Designing a minibinder against levodione reductase

This site on Fusarium levodione reductase mixes greasy methionines and aromatic rings with acidic side chains and exposed loop backbone. A binder must cover nonpolar surface while replacing the hydrogen bonds that polar groups lose when water leaves. Every structure and binding outcome here comes from a computational model judging predicted interfaces, not from measurement.

Target sequence: MASFDGKSIAITGAASGIGLAVAKLLASRRAQLSLADMNKAGLEAALKSLPGDGHIITQVDVSDSQEVNAWIEKTVSVFGKLNGAVNMAGVFTHGTCLRDETDDKWDFIMGVNARGVFNCLRAELHHIKSGGSIVSAASVDGQAGFANASVYCASKHAVIGMSRSAAKENENIRINCVAPGSVRTPMMEGEGMAKAVEAEVALQVQKRPAEPHEIANVIAFLLGEEASFVTGAVYNVDGGWIC

Starting binder: SFSFFSSSDDFEEAVKTLIFIMKKLKASANSGGGSSSERLRRYWRLFRRMRKEAEENGNEEVLELMRDFMR

A model of the two together, with the target as the first chain:
Amino acid sequence: MASFDGKSIAITGAASGIGLAVAKLLASRRAQLSLADMNKAGLEAALKSLPGDGHIITQVDVSDSQEVNAWIEKTVSVFGKLNGAVNMAGVFTHGTCLRDETDDKWDFIMGVNARGVFNCLRAELHHIKSGGSIVSAASVDGQAGFANASVYCASKHAVIGMSRSAAKENENIRINCVAPGSVRTPMMEGEGMAKAVEAEVALQVQKRPAEPHEIANVIAFLLGEEASFVTGAVYNVDGGWIC
Amino acid sequence: SFSFFSSSDDFEEAVKTLIFIMKKLKASANSGGGSSSERLRRYWRLFRRMRKEAEENGNEEVLELMRDFMR
């Protein structure tokens, strides 16, 4: 198990889901963490759940470049450095066919998922130490089209495009994406959800949602020294969905 | 058809995110920001669509969040 002792890592989407799973894993490996999410109460709960001392939390709207810049500057001010970053913040709304999609969904989804990752990548690259690593959340939707998901697909394709471009520009910083398929959420346990979950995982070779920690393990690998020759990659963690 | 693509992105979290952004836009619009007012109007349309979806699905937790915001 790779150690992150002495490493400063910034994480968005850290209050829940994959982002929280990453935070727990990296803290258990002795990383110092700067956690960002819009959910302040969720961040406070996340902080209490982490081993180690000295982690910081910041309420951040990733679609606001000034807030992202201030958050990364605070991270460097408190920890003295930035060694890695994990851009997990994102939103999804139920869609419709493209011809009937709305400007408000475009603004919201693109603002958080595409603009938000752009803001984070730009701020992180101004501060990250040589030898550092950045991982951003794509999706199977960032590599294929799916009916009734045009805006979400566009946003995740944009993440991949930006990540690949930035990787070509930064020989001393590794820049990668993870592309999850179906991942377990509390909503999957809700009334009437079993059929929807079954239908979704039927598209995967592994006929189940991944656990958040299964995605977090790949993210930790990409952040660590064992991934030293991995950059510009889109790592499928989708149970064989896109292959 | 329900989707779990990129599982960090669920409906309740999207509603919380939208509400948070809308509160910030309301503060900016009170300072005379014309572009903030336009974005806020678009996001009120989205809010109403999401509330309708929550009503159709019987999602009382989300509906309570939305009611609290509208107070």
């Amino acid at each position: 198990m790779a150690s992150f002792d002495g490493k400063s890592i910034a994480i968005t989407g850290a209050a829940s889901g994959i982002g929280l799973a990453v935070a727990k894993l990296l803290a258990s490996r002795r990383a110092q963490l700067s956690l960002a999410d819009m959910n302040k109460a969720g961040l406070e709960a996340a902080l209490k759940s982490l081993p180690g001392d000295g982690h910081i939390i910041t309420q951040v709207d990733v679609s606001d470049s000034q807030e992202v810049n201030a958050w990364i500057e605070k991270t460097v001010s408190v920890f003295g450095k930035l060694n890695g970053a994990v851009n997990m913040a994102g939103v999804f709304t139920h869609g419709t066919c493209l011809r009937d999609e709305t400007d408000d969904k475009w603004d919201f989804i693109m603002g958080v998922n595409a603009r938000g990752v752009f803001n984070c990548l730009r701020a992180e690259l101004h501060h990250i130490k040589s030898g550092g690593s950045i991982v951003s959340a794509a999706s199977v939707d960032g590599q294929a089209g799916f009916a009734n998901a045009s805006v979400y697909c566009a946003s995740k394709h944009a993440v991949i495009g930006m990540s690949r471009s930035a990787a070509k520009e930064n020989e001393n910083i590794r820049i990668n994406c993870v592309a999850p398929g179906s991942v377990r959420t509390p909503m999957m346990e809700g009334e009437g959800m079993a059929k929807a979950v079954e239908a979704e995982v039927a598209l995967q070779v592994q006929k189940r949602p991944a656990e958040p920690h299964e995605i977090a393990n790949v993210i930790a690998f990409l952040l660590g020294e064992e991934a030293s020759f991995v950059t510009g990659a889109v790592y499928n963690v989708d149970g064989g969905w896109i292959c | 058809s329900f989707s779990f693509f990129s599982s960090s992105d669920d409906f309740e979290e999207a509603v919380k995110t939208l509400i948070f952004i809308m509160k910030k836009l309301k503060a900016s619009a009170n300072s005379g920001g014309g572009s903030s007012s336009e974005r806020l109007r678009r996001y009120w349309r989205l809010f109403r669509r999401m509330r309708k979806e929550a009503e159709e699905n019987g999602n009382e937790e989300v509906l309570e969040l939305m009611r609290d915001f509208m107070r």

The 71-residue binder meets the target through an N-terminal loop and two helices. Each variant makes changes to the binder, starting from the best design so far.

F2→V shrinks a loop residue resting on target M187, M193 and A196. With valine installed, the binder is predicted to be about equivalent, so F2 stays. V2 only grazes target F92 and F146, suggesting that the ring's original contacts contribute little.

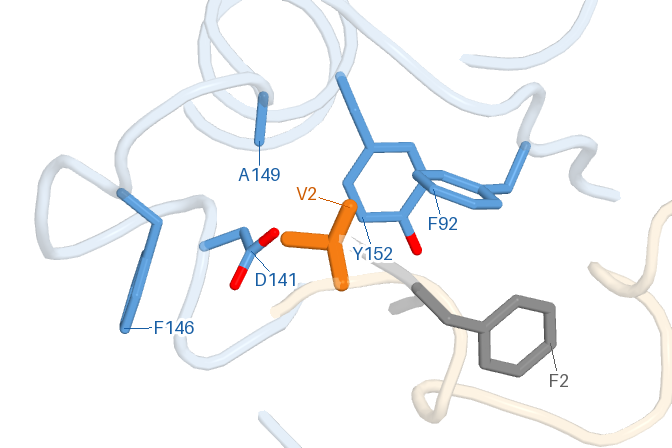
F2→V near target F92 and F146, with the old binder overlaid on the new pose, the old side chain gray, the new one orange and target residues blue. Throughout, dashed lines are the polar contacts of just the one model drawn; the description keeps to bonds found in a majority of the models.

F11→M alters a first-helix residue with no steady target contact. The change leaves predicted binding about as it is and is not kept. Methionine finds no steady partner either, and although the pose shifts, gains and losses elsewhere seem to cancel.

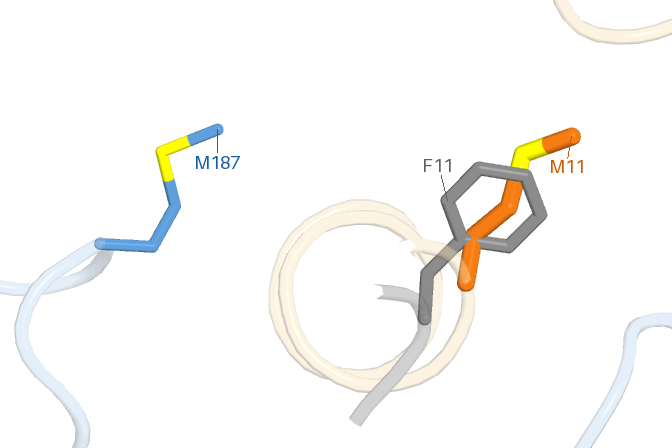
F11→M near target M187.

S8→G removes a loop side chain that brushes target G90. Against the best design so far, this variant ranks higher for predicted binding and is carried forward. G8 only skims target V183 and T185, but binder S7 gains hydrogen bonds to target S139 and the P180 backbone. Glycine's flexibility probably helps its neighbor settle in.

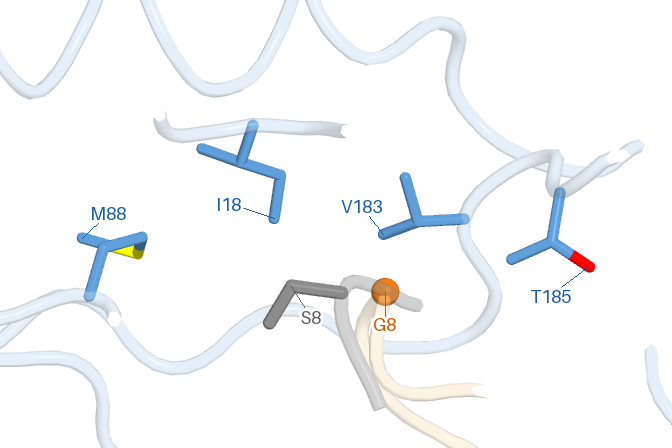
S8→G near target V183 and T185.

F20→D replaces a first-helix ring lying against target M38, Q59 and D61. Modelled binding persists roughly unchanged, and F20 stays. Aspartate retains only the M38 contact. Either the ring matters little or new loop contacts compensate.

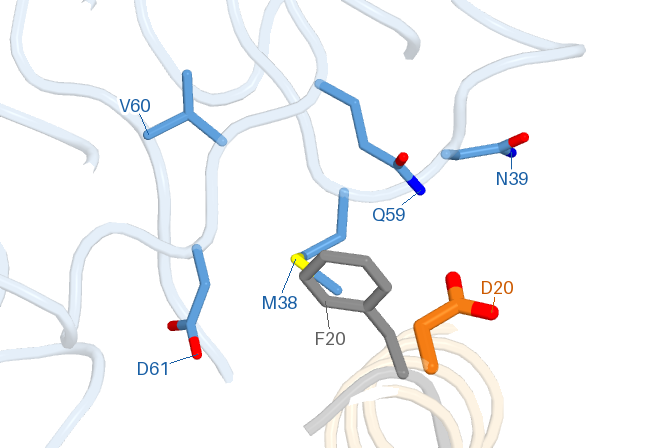
F20→D near target M38, Q59 and D61.

K24→Y replaces a first-helix lysine that forms salt bridges with target D61, D64 and E67. Per the model, it sharply lowers affinity, and it is discarded. The variant cannot be placed reliably on the target. A neutral ring cannot balance clustered carboxylates, so the lost charge is the likely cause.

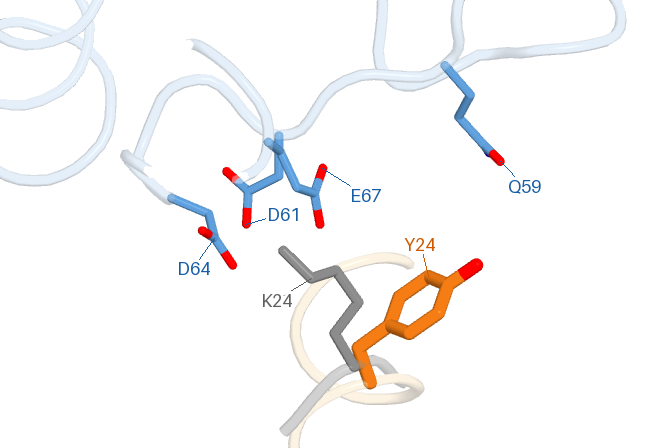
K24→Y near target D61, D64 and E67.

A14→S adds a hydroxyl where the first helix touches target V91. With serine installed, the design is expected to be a superior binder, and the change is kept. S14 still touches V91 and now hydrogen-bonds to the target F92 backbone, apparently satisfying a polar group with little added bulk.

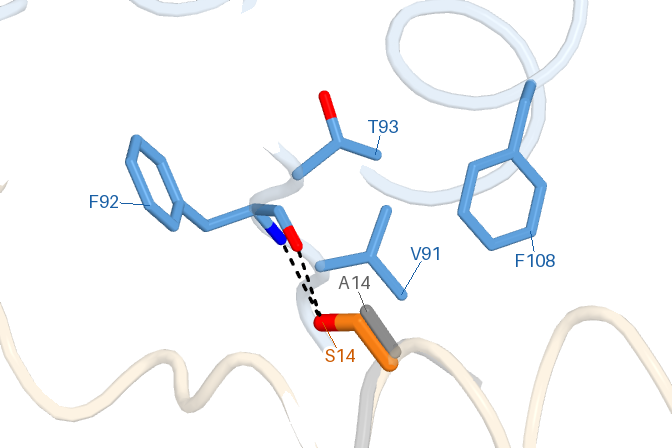
A14→S near target V91 and F92.

In F4→W/F11→R/S14→N, the original F4 covers the target patch of M187, M188, M193, A196, V197 and E200. F11 now touches target T93 and M187, and S14 bonds to the target F92 backbone. The combination greatly weakens predicted binding and is dropped. No dependable pose emerges. Crowding at position 4 or 14 is plausible, but the changes cannot be separated.

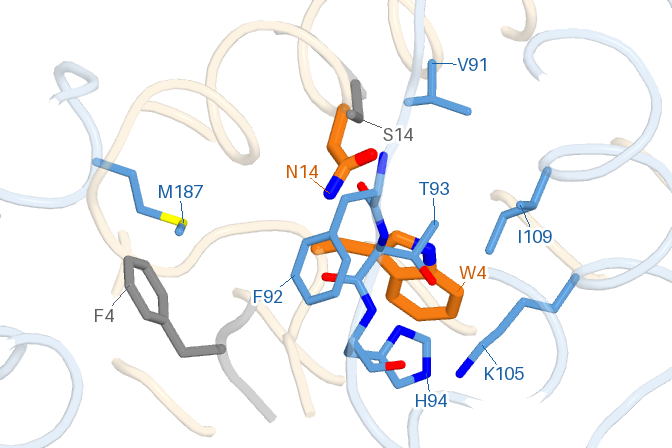
F4→W and S14→N near target V91, F92 and M187, with the variant overlaid on the earlier pose.

In D9→T/D10→N/E13→A/F20→W, loop residue D9 starts with a hydrogen bond to target Y152 and a salt bridge to target K156. D10 bonds to target T185, E13 grazes target S16, and F20 covers target M38, Q59 and D61. This variant ranks lower for computed binding and is set aside. T9 bonds to the target G90 backbone instead, N10 touches T185 without a hydrogen bond, A13 has no steady partner, and W20 keeps only M38. Binder S7 also loses target P180, so disturbed loop anchoring may be responsible.

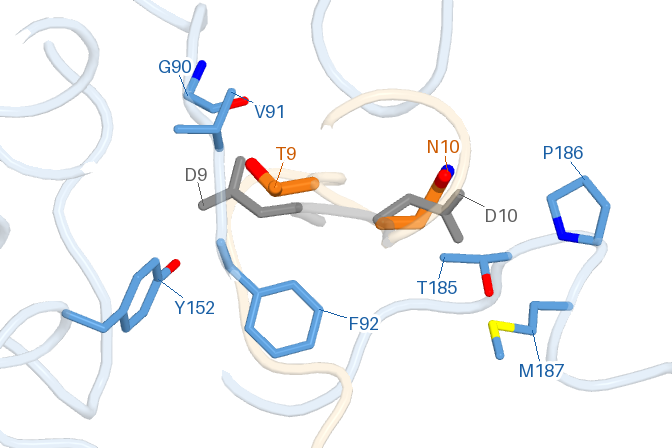
D9→T and D10→N near target G90, Y152 and T185.

L18→A/F20→Y/R45→K/L46→P spans both helices. Both leucines touch target F108, L46 also meets target D104 and K105, R45 grazes D104, and F20 sits as before. Predicted binding deteriorates severely, and nothing is kept. The model finds no reliable placement. Proline may disrupt the second helix while alanine uncovers F108, though neither is tested alone.

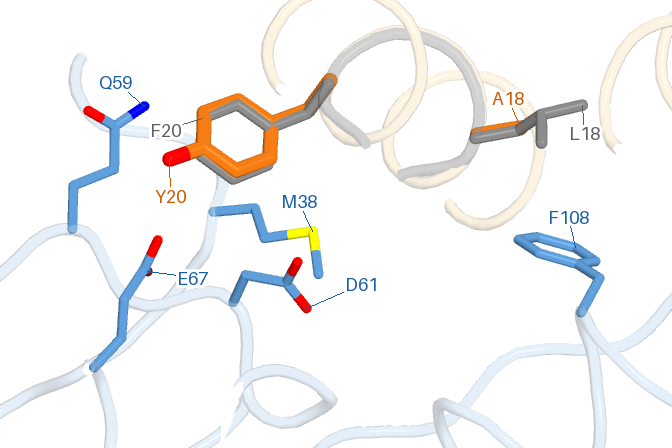
F20→Y and L18→A near target M38, D61 and F108.

In F4→Y/F5→L/M50→K, F4 starts on the target's methionine-rich patch, F5 on target F92, F146 and A149, and second-helix M50 on target T93. Per the model, affinity falls steeply, so the variant is dropped. Y4 retains only M187 and M193, L5 moves to target M188, V197 and E200, and K50 scarcely reaches the surface. Poorer nonpolar packing is a plausible explanation.

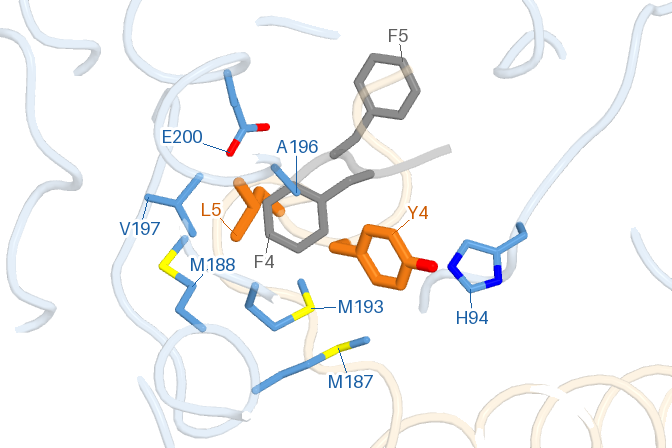
F5→L and F4→Y near target M187, M188, M193 and V197.

In S3→L/T17→N/Y43→R/L46→E, S3 initially skims the target loop around F92. T17, Y43 and L46 surround target F108, with Y43 also bonding to the target D107 backbone. With these changes installed, the binder is predicted to be far inferior and is not kept. L3 reaches target F146 and W241, but N17 and R43 lose F108, and E46 puts a carboxylate beside it. That ring probably prefers less polar company.

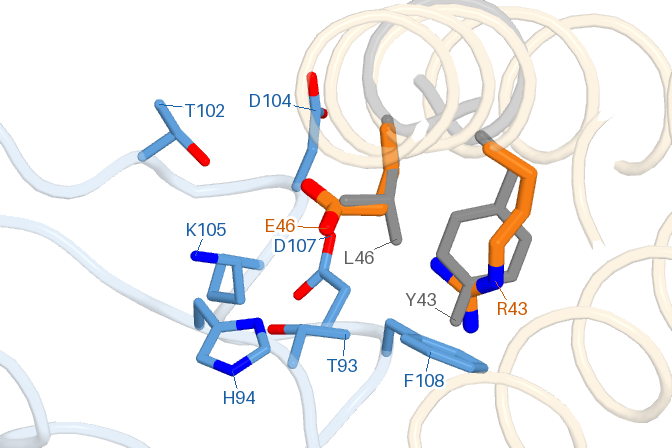
L46→E and Y43→R near target K105, D107 and F108.

F4→R/S6→A/I21→Q replaces the ring on the methionine-rich patch, a loop serine whose backbone bonds to target E200, and a first-helix isoleucine touching target M38 and F108. Together they strengthen predicted binding, and all are carried forward. R4 forms a salt bridge with target D141, the A6 backbone bonds to target Y152, and the binder F5 backbone takes over E200. Q21 hydrogen-bonds to target D61 and S63 while retaining F108. Better polar pairing may explain the gain, but no single change can claim it.

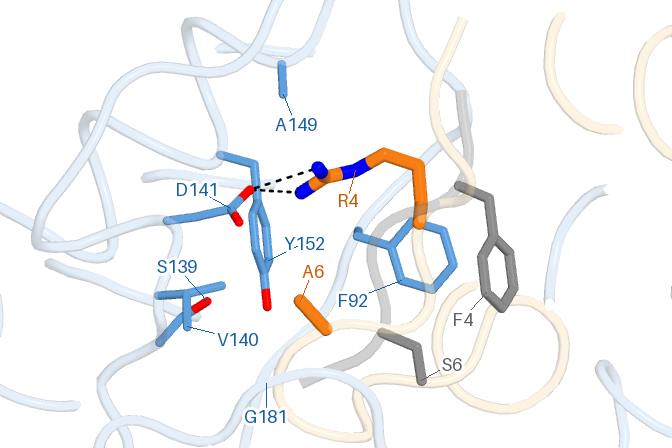
F4→R and S6→A near target F92, D141 and Y152.

In D9→L/F11→Y/K16→R/N59→L, D9 begins paired with target Y152 and K156. F11 touches target M187, K16 touches target M38, and the binder's loop residue N59 has no steady partner. This variant ranks higher for predicted binding and becomes the best design so far. L9 nestles against target G90, V91, F92 and Y152, Y11 adds target F92 and T93, R16 keeps M38, and L59 reaches M187. The combined packing probably outweighs the aspartate's lost bonds, since burying a charge is itself costly.

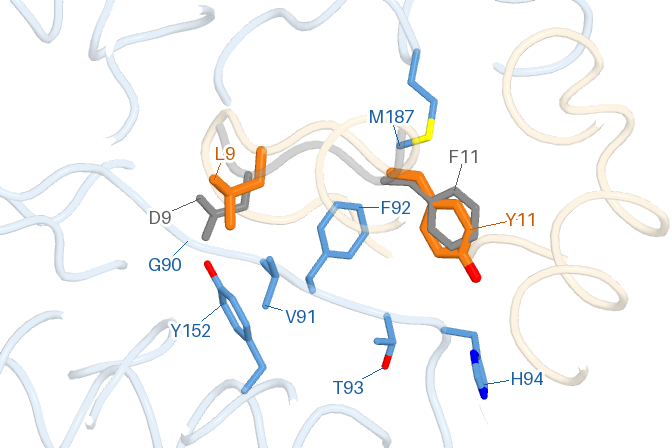
D9→L and F11→Y near target F92, T93, Y152 and M187.

E12→A trims a first-helix residue with no steady target contact. Computed binding stays about level, and E12 remains. Alanine also lacks a partner, which probably explains the indifference.

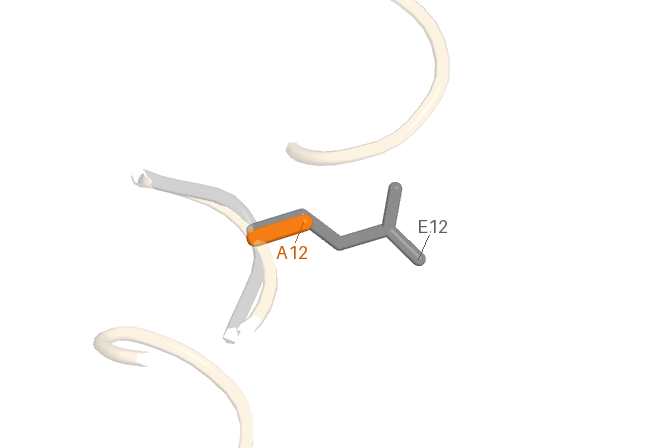
E12→A, with no target residue close enough to draw.

D10→S shortens a loop residue that touches target T185 and bonds to the target M187 backbone. Per the model, affinity is essentially unaltered, so D10 stays. Serine loses both contacts and merely brushes target F92. The hydrogen bond may be worth little more than one to water.

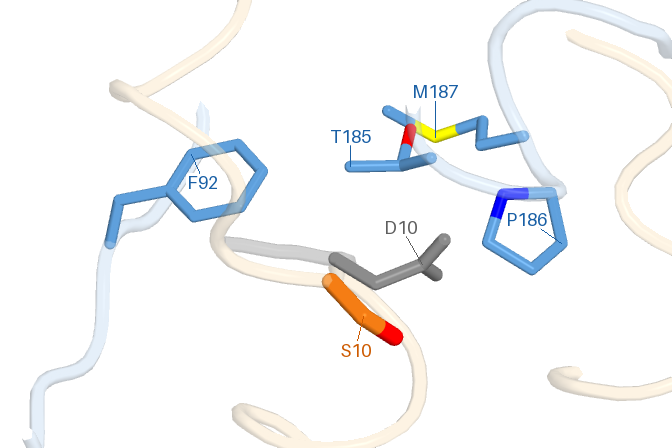
D10→S near target F92, T185 and M187.

In F5→Y/E13→K/Y43→F, F5 by now occupies the methionine-rich patch, E13 grazes target S16, and Y43 lies against target D107 and F108, bonding to the latter's backbone. With these changes installed, the binder is predicted to be inferior, and they are dropped. Y5 keeps only target M188, V197 and E200, K13 makes glancing contacts, and F43 loses the hydrogen bond. Binder A6 and S7 lose contacts too. A hydroxyl may be unwelcome at position 5 yet useful at 43, though neither effect is isolated.

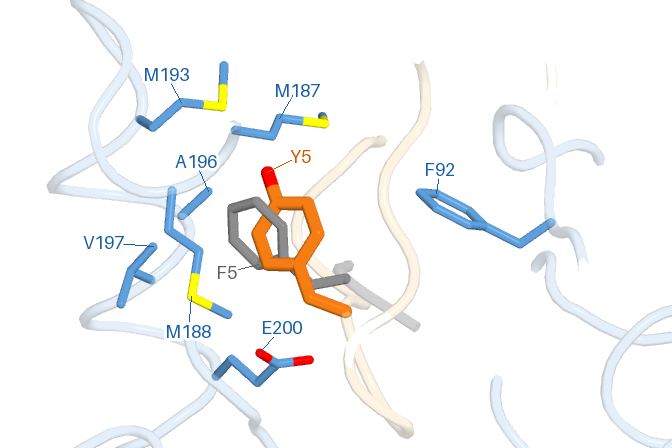
F5→Y near target M187, M188, V197 and E200.

The best design overall carries F4→R/S6→A/S8→G/D9→L/F11→Y/A14→S/K16→R/I21→Q/N59→L. Its interface is confidently modelled, and it is predicted to bind far better than the start.

Final binder: SFSRFASGLDYEESVRTLIFQMKKLKASANSGGGSSSERLRRYWRLFRRMRKEAEENGLEEVLELMRDFMR

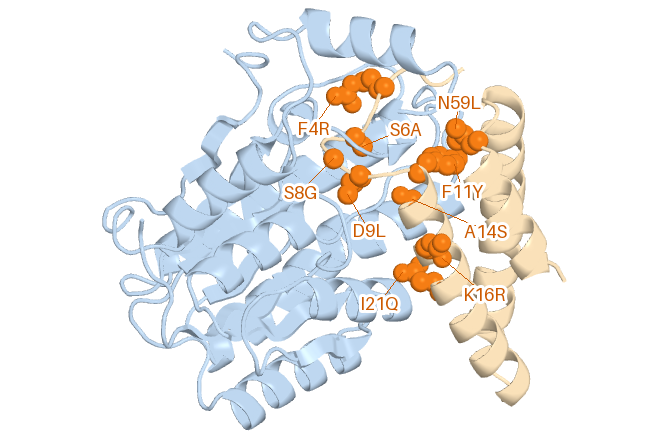
The final complex, with the target pale blue, the binder pale orange and side chains that differ from the start as orange spheres.

The predictions favor a binder loop that mixes nonpolar packing with well-placed polar groups: F5 on the methionine-rich patch, L9 against target V91, F92 and Y152, R4 beside target D141, and S7 bonding to target S139. Flexible G8 and the small hydroxyl of S14 in the adjoining helix have the clearest support, since each helps as a single change.

Along the helices, the predictions favor positive K24 at the target's acidic cluster, hydrogen-bonding Q21 beside it, and T17, L18, Y43 and L46 enclosing target F108. Binder positions 2, 10, 12 and 20 tolerate the single changes tried. Above all, the model disfavors trading K24 for a neutral ring. With less certainty, because the changes come in groups, it also disfavors proline in the second helix, new charges beside F108, and replacing F5.